# Substitutions in a minibinder against a YgjP-like metallopeptidase

A tyrosine on one of the target's helices offers a binder both a ring to pack against and a hydroxyl to hydrogen-bond with. The target is a bacterial YgjP-like metallopeptidase domain-containing protein, possibly a single domain of it, and the binder has 91 residues. Every structure and binding verdict here is computed, not measured.

Target: MTVKKKITLKNERIEYTVRKHRRAKRLKLAISCDGNCVVTLPWYMGMGSAEQFVQQNAVWVLEKLKAMKKIGRQSIFSRHNQAEYIKLKEYARGMVHRRLEKYAEIYGFKYNLVAIRNQKTRWGSCSSKGNLNFNYKIIFLPQRHADYIIVHELCHLKEFNHGKKFWNLVAQTFPDYEKIIAELKVL

Starting binder: MDDDDFDEEDIKRLEMAQYIFALLILAVQEDNPEKKEYYLKELRKAFKKYGDEEIKLAKDFLRRWVKIFPGGKDAEAMEKIFEKLEKEVRR

Predicted structure:
């Protein structure tokens, strides 16, 4: 009960999907972040009603498609979302603590407090007291990139500045750290 | 037609999809079997609780993630788990 169709709306050609749903009580038009337009029909309605509905709502469809494509182009890593942070904070804390314990033992370093933050631009930080902070979005990275950030902040316990000694510590675990940094910057 | 619902409902849908995606990553990367099983259980609950649109959006996040970080064992494992759970919740 799913059919793909094409239509021209104000000189823009779009593809939409028509879906019949047993529990639908009215025509419904939904647009996803990847730009898919779906019309849901009650089971008792003819398929032609879907095309009329899309035409009648052309301005809304085109504006929603543009807005959803903009949202879909936004990186997972660039959104600042307090509700997401609240929901994921403790998952991030659990992951970070586990990885930190591993690397702190390998390096022989001791840290003080660990906090999970919701920050726009920074992956992590280390205070002079040995307090480590990490952006909750670290959970969306591959393990290698997350571990790099964790090791980076851990190495600040020994070398506060980003001098040669600091990078030599990081390189003990990630000799390719420059590649990892470059991959993180394009996020 | 809900012209004014775009931001709130769409944001909630994105949050649910990001939650599914976070659980997927955590499950694949976790070495501790008990914690891995916990994440898989929570992921299965989310697949049963959320609608097709949230699951589809989470799959799009996975596709983009794979493009950003190509060629990983984790990507293949995540895709296999996602596909299995999609099949389990089809009604």
């Amino acid at each position: 009960m799913t059919v793909k169709k094409k239509i021209t709306l104000k000189n823009e050609r779009i593809e939409y999907t028509v879906r019949k749903h047993r529990r639908a009580k009215r025509l419904k038009l939904a647009i996803s972040c990847d730009g898919n337009c779906v019309v849901t029909l009650p089971w008792y309605m003819g398929m032609g009603s879907a095309e009329q509905f899309v035409q009648q709502n052309a301005v809304w469809v085109l504006e929603k498609l543009k807005a959803m494509k903009k949202i879909g182009r936004q990186s997972i890593f660039s959104r600042h979302n307090q509700a997401e942070y609240i929901k994921l904070k403790e998952y991030a804390r659990g992951m970070v603590h586990r990885r930190l314990e591993k690397y702190a033992e390998i390096y022989g370093f001791k840290y003080n407090l660990v906090a999970i933050r919701n920050q726009k631009t920074r992956w992590g930080s280390c205070s002079s007291k040995g307090n480590l902070n990490f952006n909750y979005k670290i959970i969306f990275l591959p393990q290698r990139h997350a571990d790099y950030i964790i090791v980076h902040e851990l190495c600040h316990l020994k070398e506060f500045n980003h001098g040669k000694k600091f990078w030599n510590l990081v390189a003990q675990t990630f000799p390719d750290y420059e590649k990892i940094i470059a991959e993180l910057k394009v996020l | 037609m809900d012209d004014d619902d775009f931001d709130e409902e769409d944001i909630k849908r994105l949050e649910m999809a990001q939650y599914i995606f976070a659980l997927l990553i955590l499950a694949v990367q976790e070495d501790n079997p008990e914690k891995k099983e916990y994440y898989l259980k929570e992921l299965r609950k989310a697949f049963k609780k959320y609608g097709d649109e949230e699951i589809k959006l989470a799959k799009d996040f996975l596709r983009r993630w794979v493009k950003i970080f190509p060629g990983g064992k984790d990507a293949e494992a995540m895709e296999k788990i996602f596909e299995k759970l999609e099949k389990e919740v089809r009604r």

All substitutions are in the binder. Each mutant is built on and compared with the baseline, the best design so far.

## Asp4Leu, Glu15Thr, Asp74Glu

Q: Say we introduce Asp4Leu, Glu15Thr and Asp74Glu. Gain, loss or no real change?

A: A large predicted gain, making this the baseline. Loop residue 4, previously unengaged, packs on the target's Leu29, Phe53, Asn57 and Trp60, a mostly hydrophobic patch that plausibly suits leucine better than aspartate. Thr15 in helix 1 hydrogen-bonds to target Asn81, where glutamate only grazed Ala83. Glu74 in helix 4 reaches the target's Pro142 and Gln143 backbone. The pose also shifts, so the credit cannot be divided.

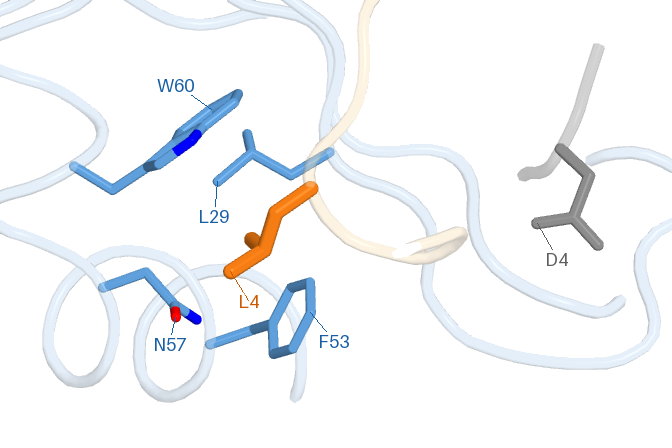
Asp4Leu by target Leu29, Phe53, Asn57 and Trp60, with the old side chain gray, the new one orange and target residues blue. Each close-up shows one of several predicted models, with close polar atoms joined by dashes; the text goes by what most predictions agree on, which may be fewer bonds.

## Asp10Phe, Gly51Ser, Arg91Gly

Q: Would you keep or drop Asp10Phe, Gly51Ser and Arg91Gly?

A: Drop them; predicted binding suffers badly. Asp10 in helix 1 only brushed target Ser32, and none of the new residues makes a lasting contact. The binder shifts, losing its Thr15 hydrogen bond to target Asn81, but the contacts do not reveal which substitution is responsible.

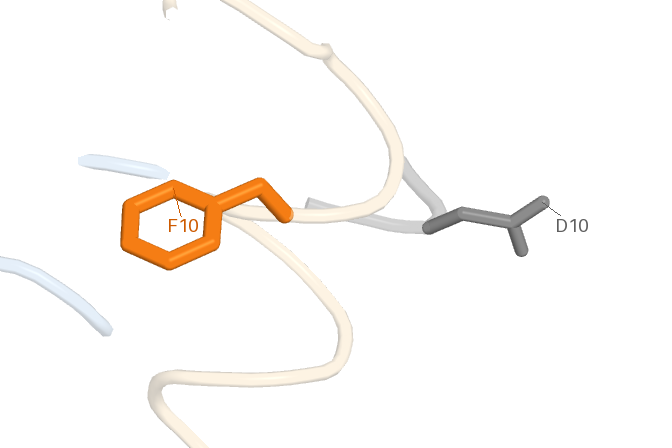
Asp10Phe, with no target residue near enough to draw.

## Tyr19Phe, Leu23Gly, Arg64Leu

Q: What is the effect of Tyr19Phe, Leu23Gly and Arg64Leu?

A: Negative, and strongly so in the prediction. In helix 1, Phe19 lacks the hydroxyl that bonded to target Tyr91, and Gly23 gives up leucine's packing on that ring. Glycine may also weaken the helix. Leu64 in helix 3 gains packing on target Asp34, Gly72 and Ile76 as the pose shifts. Losing hold of Tyr91 is a plausible cause.

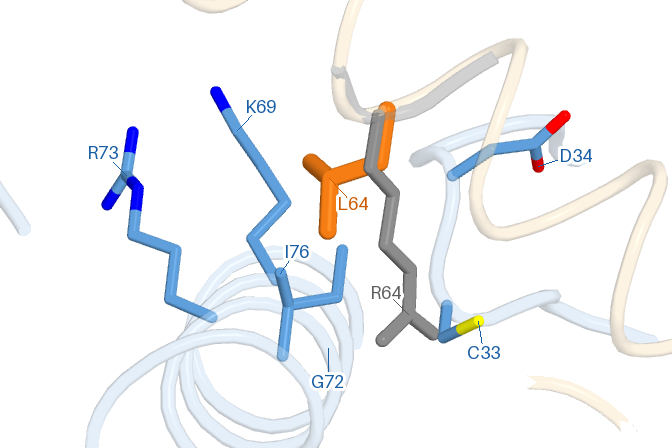
Arg64Leu near target Asp34, Gly72 and Ile76.

## Asp5Glu, Asp7Glu

Q: How would you summarise the consequence of Asp5Glu and Asp7Glu?

A: Enhanced predicted binding, and a new baseline. Both loop aspartates hardly reached the target, whereas Glu5 forms a salt bridge with its Arg26 and Glu7 with its Lys28. An extra methylene probably brings each charge within range.

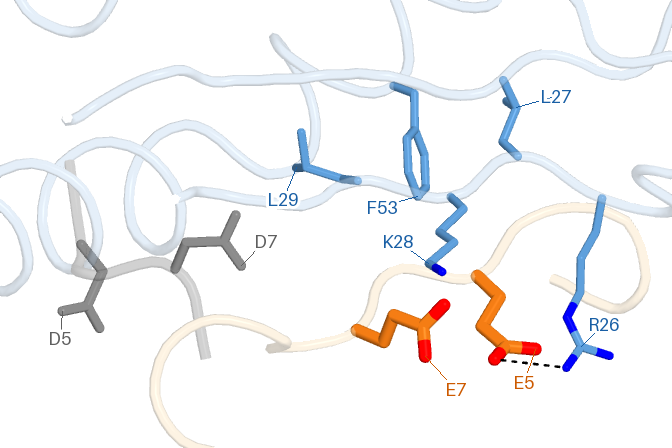
Asp5Glu and Asp7Glu beside target Arg26 and Lys28.

## Asp3Glu, Gln18Ser, Asp60Ala

Q: What do you predict for Asp3Glu, Gln18Ser and Asp60Ala?

A: Probably stronger engagement, so all are carried into the baseline. Ser18 in helix 1 loses glutamine's packing on target Ile76 and Phe140, but keeps the hydrogen bond to Glu84 and adds one to Arg79. A small hydroxyl may fit this charged spot better. Residue 3 remains marginal and residue 60 unengaged, though either could contribute.

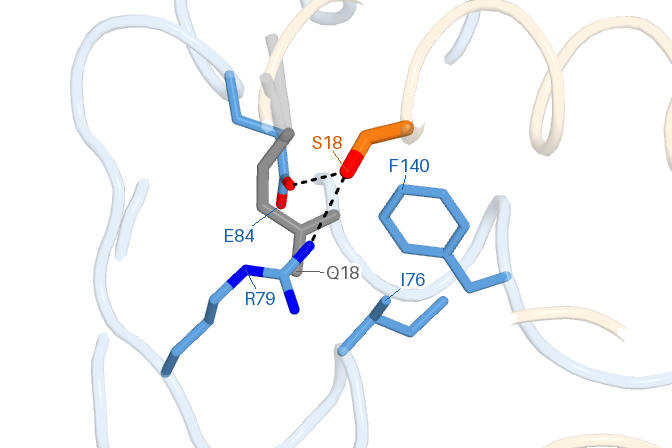
Gln18Ser among target Ile76, Arg79, Glu84 and Phe140.

## Phe21Arg, Leu57Phe

Q: Phe21Arg with Leu57Phe: good idea or bad?

A: Bad; predicted affinity drops sharply. Phe21 in helix 1 packed on target Ile76 and Phe140, while arginine scarcely reaches Phe140. In helix 3, Phe57 newly meets target Asp34. Putting a charge at a hydrophobic contact is the likelier problem, though it is not tested alone.

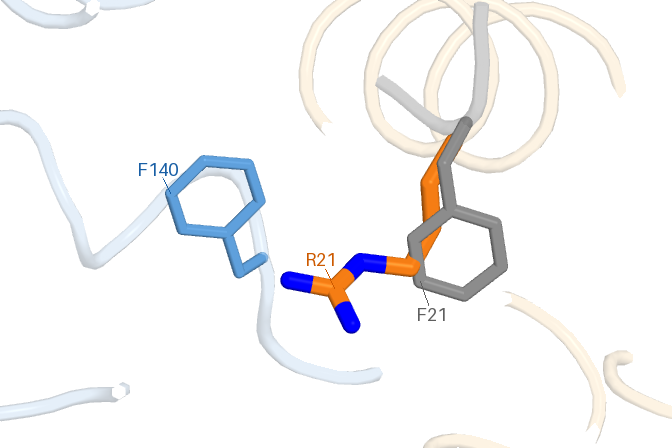
Phe21Arg beside target Phe140.

## Ile25Thr, Arg91Gly

Q: Suppose we make Ile25Thr and Arg91Gly. Gain, loss or neither?

A: No real predicted change, so the baseline stays. Thr25 in helix 1 trades packing on target Phe140 for a hydrogen bond to the Ile139 backbone, perhaps an even exchange. The binder's last residue has no steady contact either way.

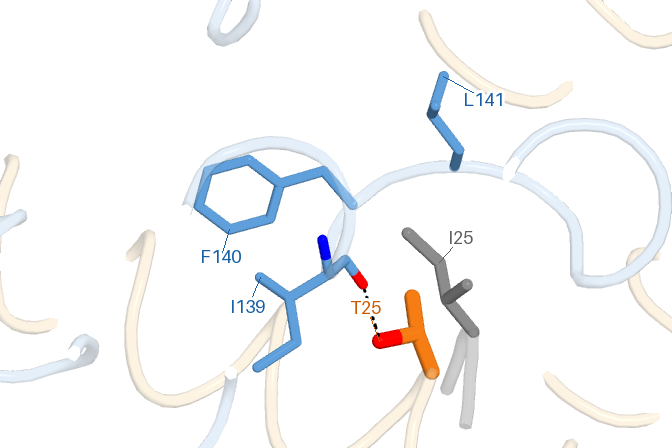
Ile25Thr by target Ile139, Phe140 and Leu141.

## Asp2Ala, Phe69Trp

Q: Keep or drop Asp2Ala with Phe69Trp?

A: Either way; predicted binding holds, and the baseline stands. Loop residue Trp69 keeps phenylalanine's packing on target Phe77, Pro142, His145 and Leu187, adding Leu141 and a hydrogen bond to His145. Residue 2 stays unengaged. The added contacts bring no evident benefit.

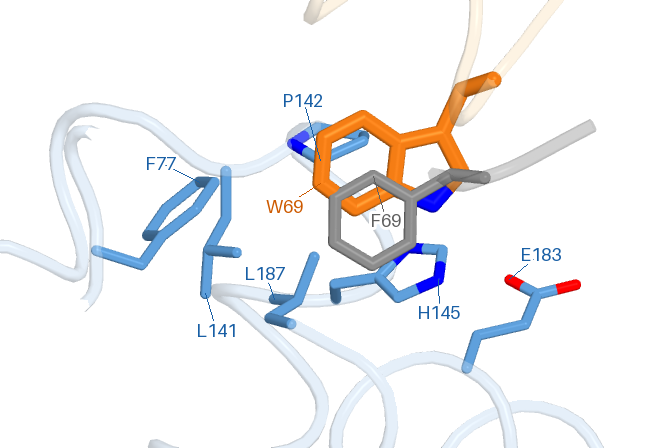
Phe69Trp among target Phe77, Leu141, Pro142, His145 and Leu187.

## Asp2Gly, Ile55Leu, Lys59Arg

Q: What verdict describes the effect of Asp2Gly, Ile55Leu and Lys59Arg?

A: Neutral, as modelled, and they are not kept. Gly2 merely skims target Leu27 and Phe53. The conservative helix 3 substitutions lack steady target contacts before and after.

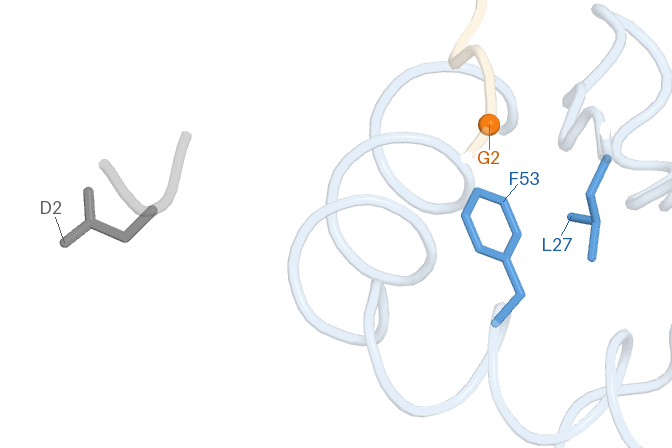
Asp2Gly near target Leu27 and Phe53.

## Lys59Arg, Arg64Ile, Trp65Leu

Q: Can you sum up the consequence of Lys59Arg, Arg64Ile and Trp65Leu?

A: Greatly reduced predicted binding. Trp65 in helix 3 hydrogen-bonded to the target's Phe140 backbone. Leucine packs on target Phe77 and Pro142 but lacks the indole NH donor. Residue 64 is marginal either way and Lys59Arg was tolerated earlier, so suspicion falls mainly on Trp65Leu.

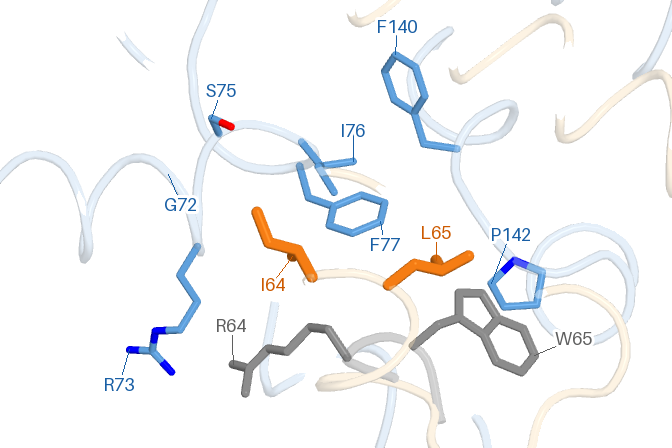
Trp65Leu and Arg64Ile near target Gly72, Phe77, Phe140 and Pro142.

## Asp10Phe, Ile25Thr, Trp65Leu

Q: What would you forecast for Asp10Phe, Ile25Thr and Trp65Leu?

A: Probably much weaker engagement. The prediction finds no reliable pose, so new contacts cannot be read. In the baseline, these positions meet target Ser32, Cys33, Phe140 and Pro142. Ile25Thr was tolerated before, while each of the others has appeared in a poor mutant.

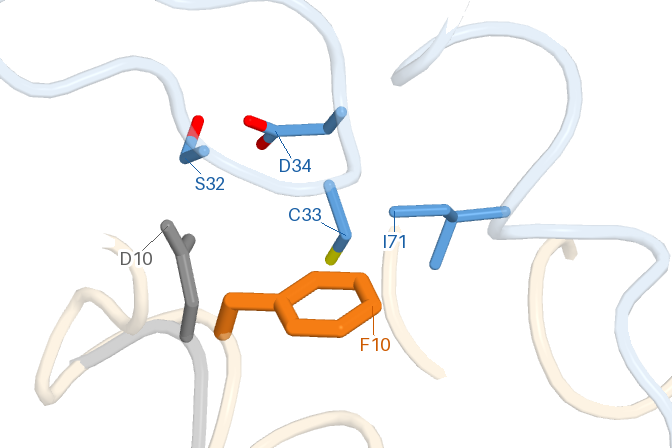
Asp10Phe laid onto the baseline pose, near target Ser32, Cys33, Asp34 and Ile71.

## Asp2Gly, Lys56Glu, Arg91Gly

Q: Are Asp2Gly, Lys56Glu and Arg91Gly a good idea or a bad one?

A: Neither, really; predicted binding holds steady and the baseline remains. These positions had no steady contacts. Gly2 still has none, Glu56 in helix 3 brushes target Ser32, and Gly91 makes a backbone hydrogen bond to target His21, with no apparent payoff.

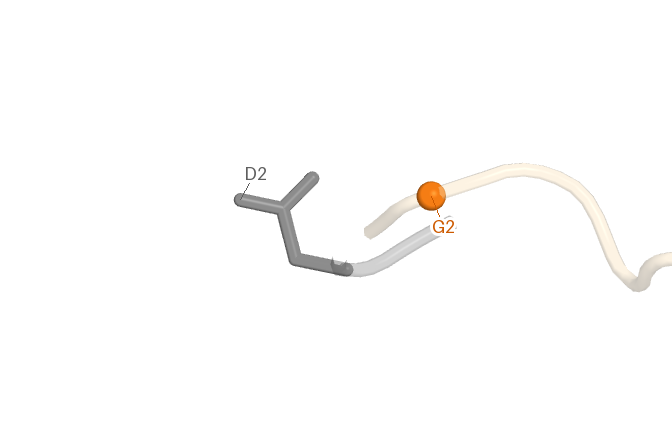
Asp2Gly, with no target residue within drawing range.

## Met1Pro, Asp10Phe, Phe61Leu

Q: Say we engineer in Met1Pro, Asp10Phe and Phe61Leu. Gain, loss or no change?

A: No real predicted change, so they are not adopted. Phe10 packs on target Cys33, Met68 and Ile71, where aspartate met Ser32 and Cys33. Pro1 makes a backbone hydrogen bond to target Arg26, and Leu61 in helix 3 keeps target Ile76 but loses Arg79. Phenylalanine can thus fit at position 10 in this company, which adds to the suspicion against Trp65Leu.

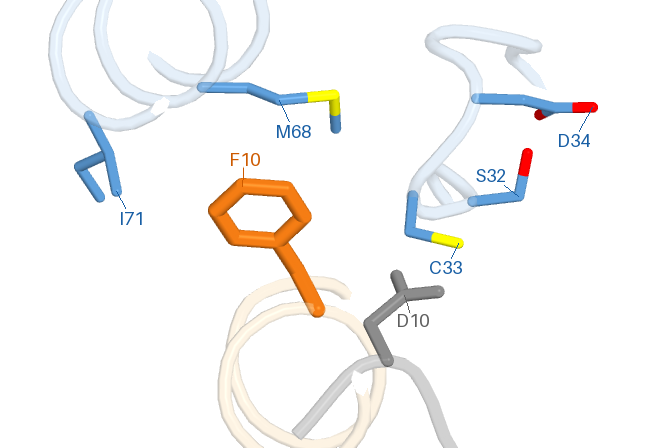
Asp10Phe by target Ser32, Cys33, Met68 and Ile71.

## Asp2Gly, Lys56Glu

Q: Would you keep or drop Asp2Gly and Lys56Glu?

A: Either way; predicted binding does not shift, nor does the baseline. Gly2 grazes target Leu27 and Phe53, and Glu56 has no steady partner. This pair fared similarly with Arg91Gly, suggesting the binder's last side chain matters little.

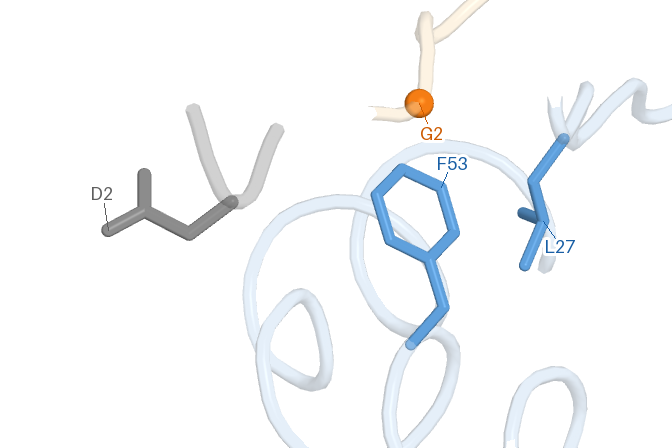
Asp2Gly alongside target Leu27 and Phe53.

## Leu23His, Lys35Arg, Ala60Val

Q: What do Leu23His, Lys35Arg and Ala60Val do?

A: Nothing, in predicted terms, and they are not kept. His23 preserves the packing on target Tyr91 that glycine lost, and adds a hydrogen bond. Arg35 in helix 2, like lysine, leaves a positive charge beside target Arg98. Val60 stays off the interface.

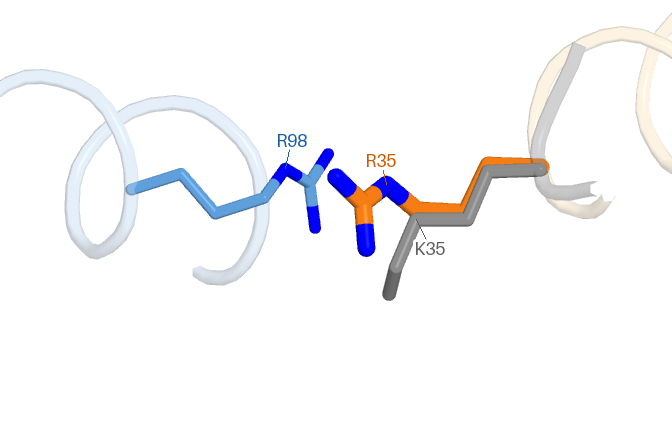
Lys35Arg beside target Arg98.

## The overall best design

The best design carries Asp3Glu, Asp4Leu, Asp5Glu, Asp7Glu, Glu15Thr, Gln18Ser, Asp60Ala and Asp74Glu. It is predicted to bind far better than the start, with a confidently modelled interface.

Final binder: MDELEFEEEDIKRLTMASYIFALLILAVQEDNPEKKEYYLKELRKAFKKYGDEEIKLAKAFLRRWVKIFPGGKEAEAMEKIFEKLEKEVRR

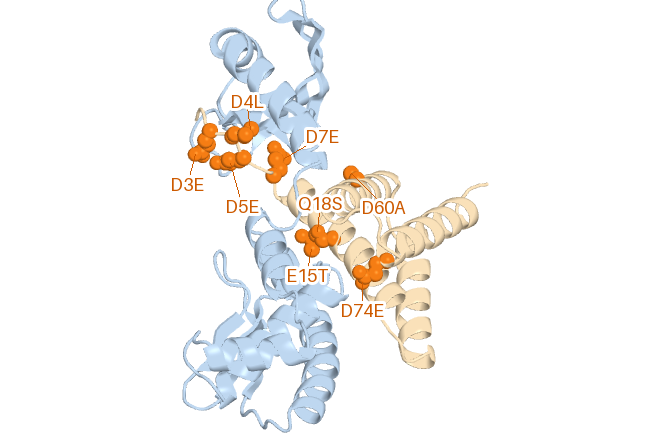
The final complex, with the target pale blue, the binder pale orange and side chains that differ from the start as orange spheres.

## What this target wants

The predictions favor a binder whose first helix carries the central contacts. That means Tyr19 and a packing side chain at 23, leucine or histidine, against target Tyr91, and hydrophobic Phe21 against target Ile76 and Phe140. Small hydroxyl residues at binder positions 15 and 18 suit the target's Asn81, Arg79 and Glu84.

On one flank, the models favor binder Trp65 bonding to the target's Phe140 backbone, an aromatic at 69 by target Phe77 and His145, and Glu74 by target Pro142. On the other, they favor Leu4 on target Trp60. Glutamates at 5 and 7 accompany a predicted gain, though their salt bridges are not steady in the final model.

The predictions argue against stripping the contacts around target Tyr91, placing arginine at binder position 21, or replacing Trp65 with leucine. Since the substitutions came in groups, these preferences remain inferences.